# Substitutions in a minibinder against a DUF5666 domain-containing protein

The target was a DUF5666 domain-containing protein from Planctomycetota.

Target sequence: MKKCFVSGAFIAGIFTTGAILPAAASAKDKIVGTVSSLDESTGAITIIDNLVQVDASTATIKVKGVDNAILSDIQEGDIIKITGSADDSGVIEAIRIKDPVKLNKKYDGKITGKTEKVNTSKDTFLIMGQPVDAGNLPGVIMGGRTISFDTMRSGVSVDVYVTAKDSQLVAKKMIIRSESCNFCH

Starting binder sequence: QINFENMTPEELEKIADYYDDLIVKYIAKLEGASPEEIEEIEKYLAEADEMDDYLDDLELAKEQ

Backbone model:
């Protein structure tokens, strides 16, 4: 039981946890968070205590149990996963939204993408155009080891789990994804 | 051994739903977990999340 705690549930998934097999599908940036506000007429959504702005006007909407879902099928308070990228102003241009998803209650959001504008002196970075405070991050997980955020560089693919605090996204957990190497070229 | 690239969007959606249900299950297990169990459950949760993200990307690629 202990060794095989989830192995029976992951028989189909064991083979696919390597990024090599998923290489046929381009990995896309994603953000998970709770809907704070939604304007159906413009497609504007905010998530994570209104800290993240999303343009969903052209997004494909997937709502569990709803055929041909549209933006009005999403409600404030839903936890959603948004696939997309940020524009120059930091607004996320959504291409797909999945509703509902689940997130560990310890966190207000999860962002998957490449680090940008890493500043190890101020302990800040951007991910999906969102500024994130890493000052309270205990470390960065890489392959089961923990390294210092002081070694982080831009362009590293990560999962970062955040909380909303004092109108800022604050990193609480950060994991380097298998296809990233912050010490490689 | 499963080849996801040959699956239809409907088949991929069903597999993604399976991983969504696993994620719900693991989050629920965290509420009663000991410190040792939390670390192991969070590892499996991260693996399920990554698989769910991969399946979403594959489904999106097939829809375009």
């Amino acid at each position: 039981m202990k060794k095989c705690f989830v192995s029976g549930a992951f028989i189909a998934g064991i083979f696919t946890t390597g990024a090599i097999l998923p290489a046929a599908a381009s990995a896309k940036d994603k953000i998970v968070g709770t809907v704070s506000s939604l304007d159906e007429s413009t497609g504007a959504i905010t998530i994570i205590d209104n800290l993240v702005q999303v343009d969903a006007s052209t997004a494909t909407i997937k709502v569990k149990g709803v055929d041909n879902a549209i933006l009005s099928d999403i409600q404030e308070g839903d936890i959603i996963k948004i696939t997309g990228s940020a524009d120059d102003s930091g607004v996320i241009e959504a291409i797909r939204i999945k509703d509902p998803v689940k997130l560990n209650k310890k966190y207000d959001g999860k962002i998957t993408g490449k680090t940008e504008k890493v500043n190890t002196s101020k302990d800040t970075f951007l991910i999906m155009g969102q500024p994130v405070d890493a000052g309270n991050l205990p470390g960065v997980i890489m392959g089961g080891r923990t390294i210092s955020f002081d070694t982080m560089r831009s362009g590293v693919s990560v999962d970062v789990y955040v909380t909303a605090k004092d109108s800022q996204l604050v990193a609480k957990k950060m994991i380097i994804r298998s296809e990233s190497c912050n010490f490689c070229h | 051994q499963i080849n996801f690239e040959n699956m239809t969007p409907e088949e991929l959606e069903k597999i993604a739903d399976y991983y969504d249900d696993l994620i719900v299950k693991y989050i629920a297990k965290l509420e009663g977990a000991s410190p040792e169990e939390i670390e192991e459950i969070e590892k499996y949760l991260a693996e399920a999340d990554e698989m769910d993200d991969y399946l979403d990307d594959l489904e999106l690629a097939k829809e375009q």

All structures and binding outcomes described here were computed, not measured.

1. D57I/L58Q rendered the binder far less potent in the prediction, and no reliable pose emerged. In the starting design, the binder's D57, in helix 2, had packed against target K28, hydrogen-bonded to its backbone and formed a salt bridge with target K30. Binder L58 had only grazed target A25. An isoleucine side chain can make neither polar interaction, so D57I was the likelier cause, although the substitutions were not tested separately. The starting design remained the running best.

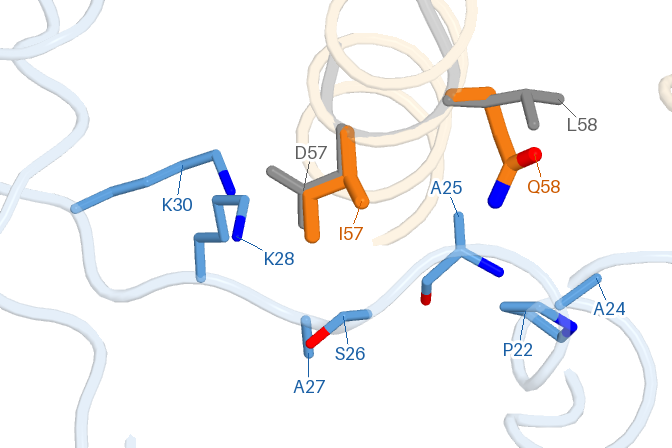
D57I/L58Q laid onto the earlier pose near target A25, K28 and K30, with old side chains in gray, new ones in orange and target residues in blue. In every panel, a dashed line is a polar contact in that particular model; some don't hold up in repeat predictions, and the text doesn't count them.

2. In the V24D variant, the binder's predicted hold on the target was essentially unchanged. The helix 1 valine had rested against target K102. Aspartate kept that packing and added a salt bridge to the same lysine, while binder E50 gained contact with target R177. Surface salt bridges often yield little because both charges must shed water, which may explain the result. V24D was not kept.

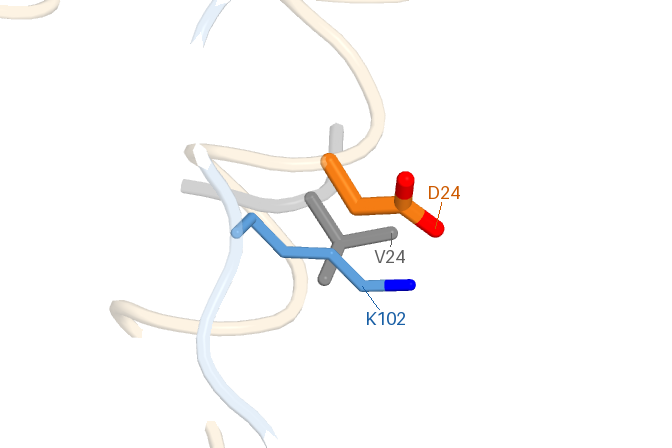
V24D beside target K102.

3. For this binder, Y54P was predicted to hinder binding severely, leaving no dependable model of the complex. The tyrosine, in helix 2, had packed against target P22. Proline removed the aromatic ring, and it also lacks the backbone hydrogen-bond donor that a helix needs. The damage could therefore have come from lost packing, a distorted helix or both. The variant was discarded.

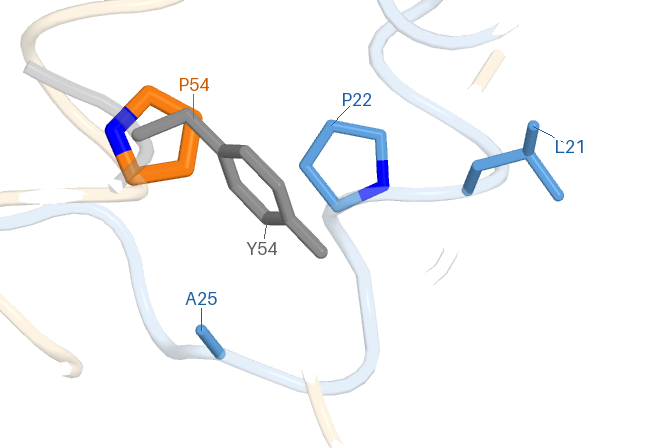
Y54P laid onto the earlier pose near target L21, P22 and A25.

4. Evaluating F4S suggested about the same binding to the target. The phenylalanine, in the binder's N-terminal loop, had made no consistent target contact. In a shifted pose, the serine lay against target P22, and binder D57 picked up contact with target A27. The large ring apparently contributed little in this design, and the new contacts brought no evident benefit. The starting design was retained.

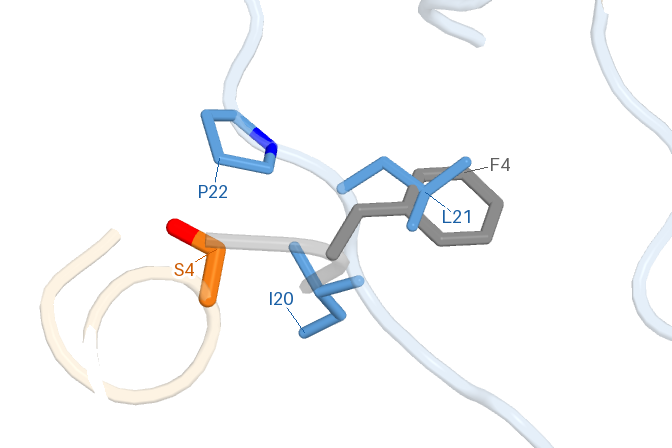
F4S near target I20, L21 and P22, with the old binder laid onto the new pose.

5. With E50M/A61E in place, the binder plausibly bound the target better, according to the prediction. Both positions lay in helix 2. Binder E50 had merely brushed target R177, whereas methionine packed against it as the pose shifted. A flexible, nonpolar side chain can lie along an arginine, which offered a reasonable explanation. Neither alanine nor glutamate at binder position 61 made a steady contact, but the glutamate's charge could still have mattered, so the gain belonged to the pair. This variant became the running best.

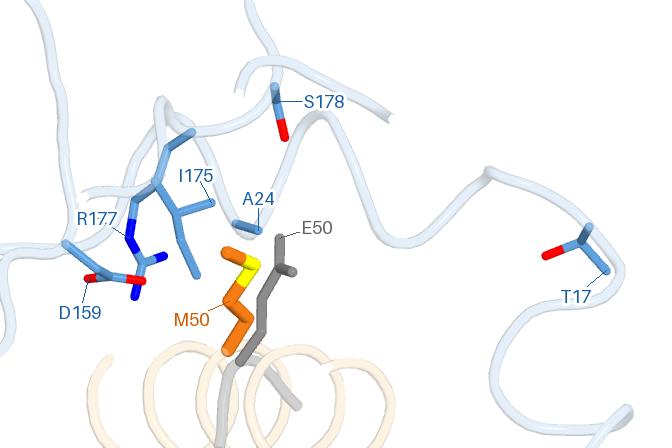
E50M near target A24, I175 and R177.

6. D49E rendered the binder more potent in the model. The helix 2 aspartate had formed a salt bridge with target K110. Glutamate, longer by one methylene group, preserved that bridge and also hydrogen-bonded to target Y161. In this pose, the carboxylate may have been better placed to serve both partners, enough to outweigh the loss of a salt bridge between binder E59 and target R96. D49E was carried forward.

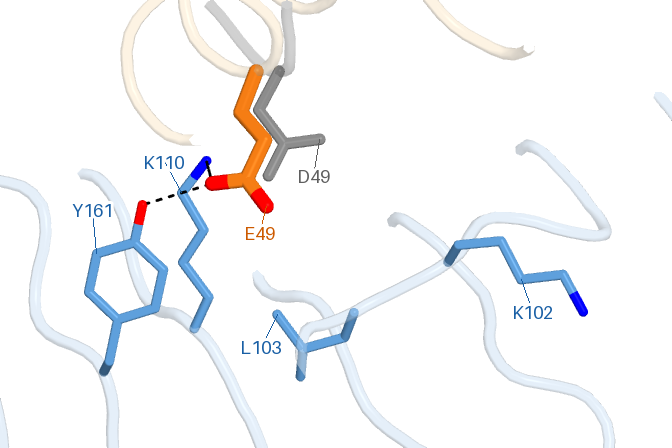
D49E with target K110 and Y161.

7. In the L45F/E49K/E61Q/E63L variant, the modelled hold on the target was weaker. All these positions lay in helix 2. Binder K49 gave up the glutamate's bonds to target K110 and Y161 and paired with target D159, but its positive charge sat close to target R177. Binder L63 replaced salt bridges to target K62 and R96 with packing on target T60.

The binder's F45 packed against target I175, where leucine had only skimmed target N104, and its Q61 lost a faint contact with target K28. As the pose moved, binder D20 left target K98 for K102, and binder I27 lost target K102 and L103. Removing acidic groups opposite a basic surface was a likely cost, though no single substitution could be blamed. None was kept.

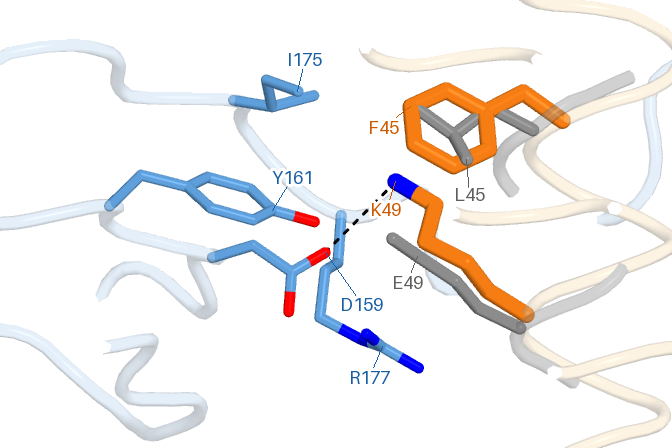
E49K and L45F near target D159, Y161, I175 and R177, with the old binder laid onto the new pose.

8. For this binder, E47W was predicted to be roughly binding-neutral. The helix 2 glutamate had packed against target F183, near the C-terminus, whereas tryptophan packed against target A9, near the N-terminus. One packing contact seemed simply to have replaced another, with no net return from the larger ring. The running best kept E47.

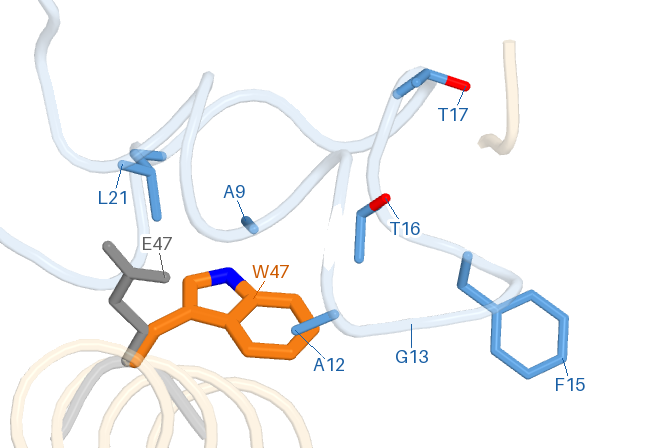
E47W near target A9, A12 and F15.

9. The calculation for V24M suggested little change in binding. Methionine packed against target K102, as valine had done. The pose shifted, and binder E59 regained its salt bridge with target R96. Taken with V24D, this implied that the helix 1 position tolerated quite different side chains lying along the lysine. The running best stayed as it was.

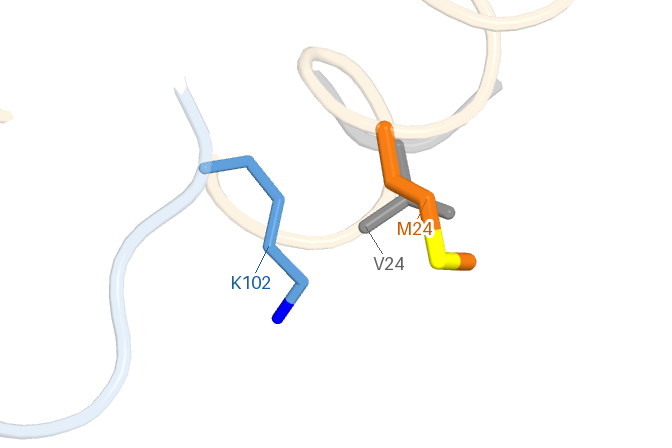
V24M beside target K102.

10. With Y26I/E47Y/D52K/D57E in place, the binder was expected to bind far worse. In helix 2, binder D52 had formed salt bridges with target K81 and K98; lysine lost both and brought a like charge near K98. Binder E57 still packed on target K28 but lacked the aspartate's backbone hydrogen bond and its bridge to target K30.

The pose shifted toward the target's N-terminal region. Binder I26, at a previously noncontacting helix 1 position, met target F10, and binder Y47 exchanged target F183 for packing on I14 and a hydrogen bond to the A19 backbone. Meanwhile, binder D20 lost target K98, and binder I27 lost target K102 and L103. The new contacts apparently could not offset the charge reversal and broken bonds, and the variant was dropped.

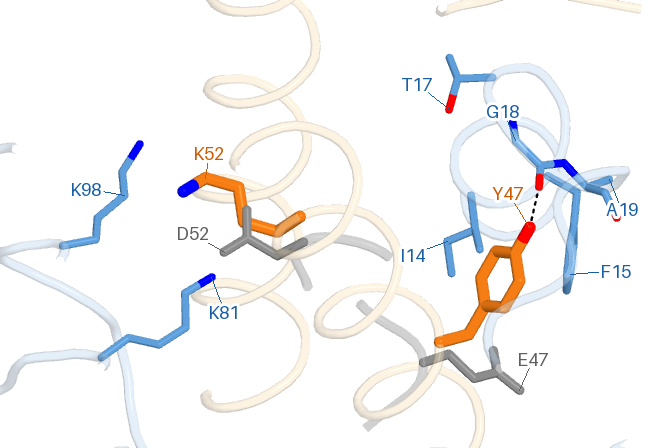
E47Y and D52K near target I14, A19, K81 and K98.

11. E59I rendered the binder neither more nor less potent in the prediction. In the running best, this helix 2 glutamate had no stable target partner, and isoleucine only grazed target R96. That arginine formed a salt bridge with binder D56 in place of E63. Nearby acids thus appeared able to stand in for one another. E59I was not adopted.

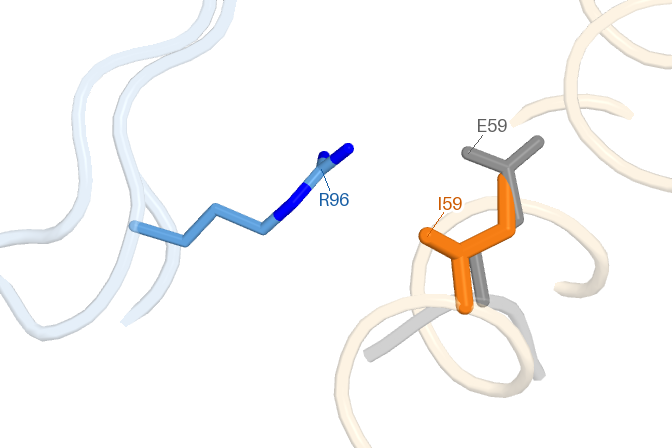
E59I beside target R96.

12. In the I27F/I38V variant, the binder's computed hold on the target was weaker. Phenylalanine in helix 1 packed against the same target loop residues as isoleucine: K102, L103 and N104. Binder position 38, in helix 2, made no lasting target contact with either side chain. Elsewhere, binder D53 lost a salt bridge to target K110. The local contacts did not explain the decline, though altered packing between the binder's helices was conceivable. Both isoleucines were retained.

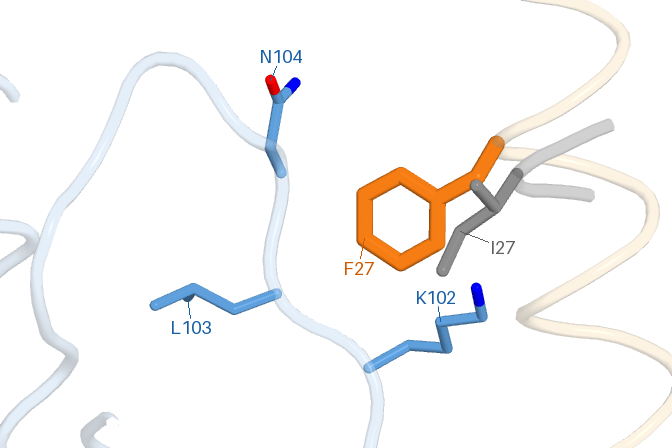
I27F with target K102, L103 and N104.

13. For this binder, F4D/I27Y/E42Q/D57G was predicted to hinder binding greatly, and no trustworthy pose was obtained. In the running best, binder F4 had packed on target F15, and binder I27 on target K102, L103 and N104. Binder E42, in helix 2, had hydrogen-bonded to target N104 and formed salt bridges with K106 and K173, which neutral glutamine cannot do. Glycine removed the binder side chain that engaged target K28 and K30, and it also tends to destabilize helices. Any of these changes could have contributed, and all were rejected.

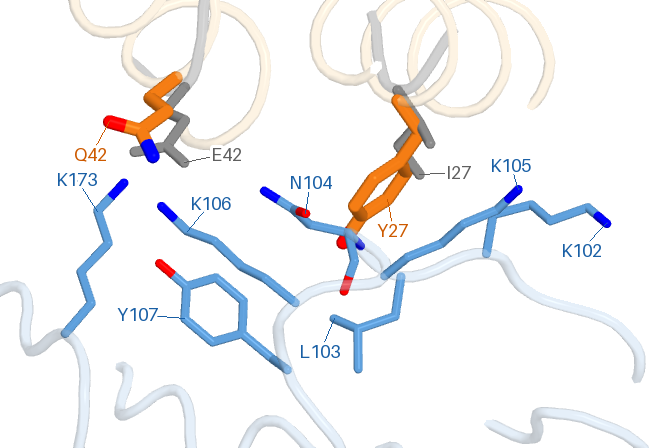
I27Y and E42Q laid onto the earlier pose near target K102, L103, N104, K106 and K173.

14. Modelling M7F/V24M/A46H/D52S suggested better binding to the target. In helix 2, binder A46 had touched target F183; histidine instead hydrogen-bonded to target D159 and packed against D159 and I175. Its ring offers both a hydrogen-bond donor and a flat surface, which suits an acid beside a hydrophobic residue. Binder S52 gave up the salt bridges to target K81 and K98 and kept only marginal contact, so an acid there was not indispensable. Binder M24 still packed on target K102, and loop position 7 made no steady target contact before or after.

In the shifted pose, binder Y18 hydrogen-bonded to the backbone of target G8 and binder M51 packed on target A19 and I20, while binder E42 lost its hydrogen bond to target N104. A46H was a plausible contributor but was never tested alone. The whole set entered the running best.

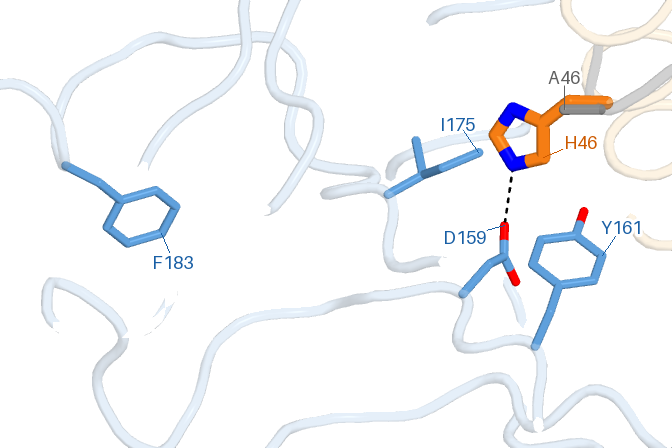
A46H near target D159, Y161, I175 and F183.

15. With L22A/I41V/E49D/M51K in place, the binder was expected to bind much more weakly. Binder M51 had packed on target A19 and I20, whereas lysine, less suited to that nonpolar patch, lay against target L21. Binder D49 kept both bonds to target K110 and Y161, showing that aspartate could also reach the tyrosine in this pose. Binder L22 and I41 had no steady target contacts, and after substitution only V41 brushed target I11; shortening them may have loosened the binder's own packing.

The pose moved, and the binder's I2, Y18 and E31 lost target F15, G8 and K105, respectively. New contacts from binder D56 and E59 to target R96 evidently did not compensate. The causes could not be separated, and the variant was set aside.

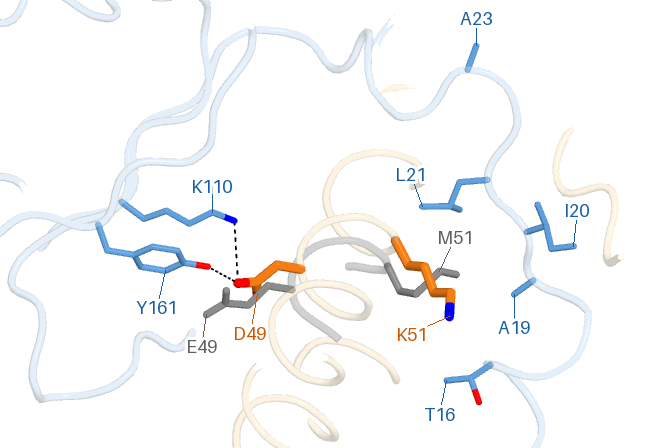
M51K and E49D near target A19, I20, L21, K110 and Y161.

16. E40N left the binder's predicted potency about the same. Neither side chain at this helix 2 position made a consistent target contact, which probably explained the tolerance. Elsewhere, binder F4 gained packing on target I14, binder Y19 hydrogen-bonded to the backbone of target F15, and binder I2 lost contact with F15. E40N was not carried forward.

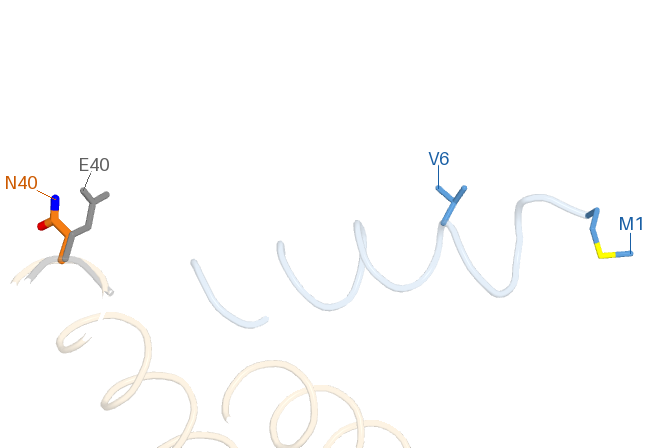
E40N near target M1 and V6.

The best design overall was variant 14, which carried M7F/V24M/A46H/D49E/E50M/D52S/A61E. It was predicted to bind far better than the starting design, and its interface was modelled with confidence.

Final binder sequence: QINFENFTPEELEKIADYYDDLIMKYIAKLEGASPEEIEEIEKYLHEAEMMSDYLDDLELEKEQ

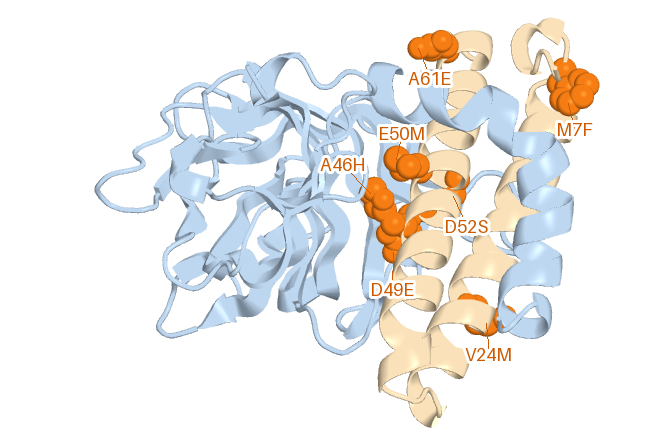
The final complex, with the target in pale blue, the binder in pale orange and side chains that differ from the start as orange spheres.

The predictions favored, above all, an acidic helix 2 facing the target's lysines and arginines. Binder E42 paired with target K106 and K173, E49 with K110 and Y161, D53 with K81, K110 and R177, D56 with K81 and K98, D57 with K28 and K30, and E63 with K62 and R96. Glutamate was preferred to aspartate at position 49 when tested alone. Every variant that replaced D57 fared far worse, although each carried other substitutions. In helix 1, binder D20 and E31 added bridges to target K98 and K105.

Around these charges, the favored design placed binder I27 on the target's K102–N104 loop, a hydrogen-bonding histidine at position 46 beside target D159 and I175, methionine at 50 against target A24 and R177, methionine at 51 against target A19 and I20, and tyrosine at 54 against target P22 and A23. Binder positions 4, 24, 40, 47 and 59 tolerated the single substitutions tried, and position 52 accepted serine in combination. The predictions argued against proline at binder position 54 and, less directly, against lysine at 49, 51 or 52, an aromatic ring at 27, and removing several interface acids at once.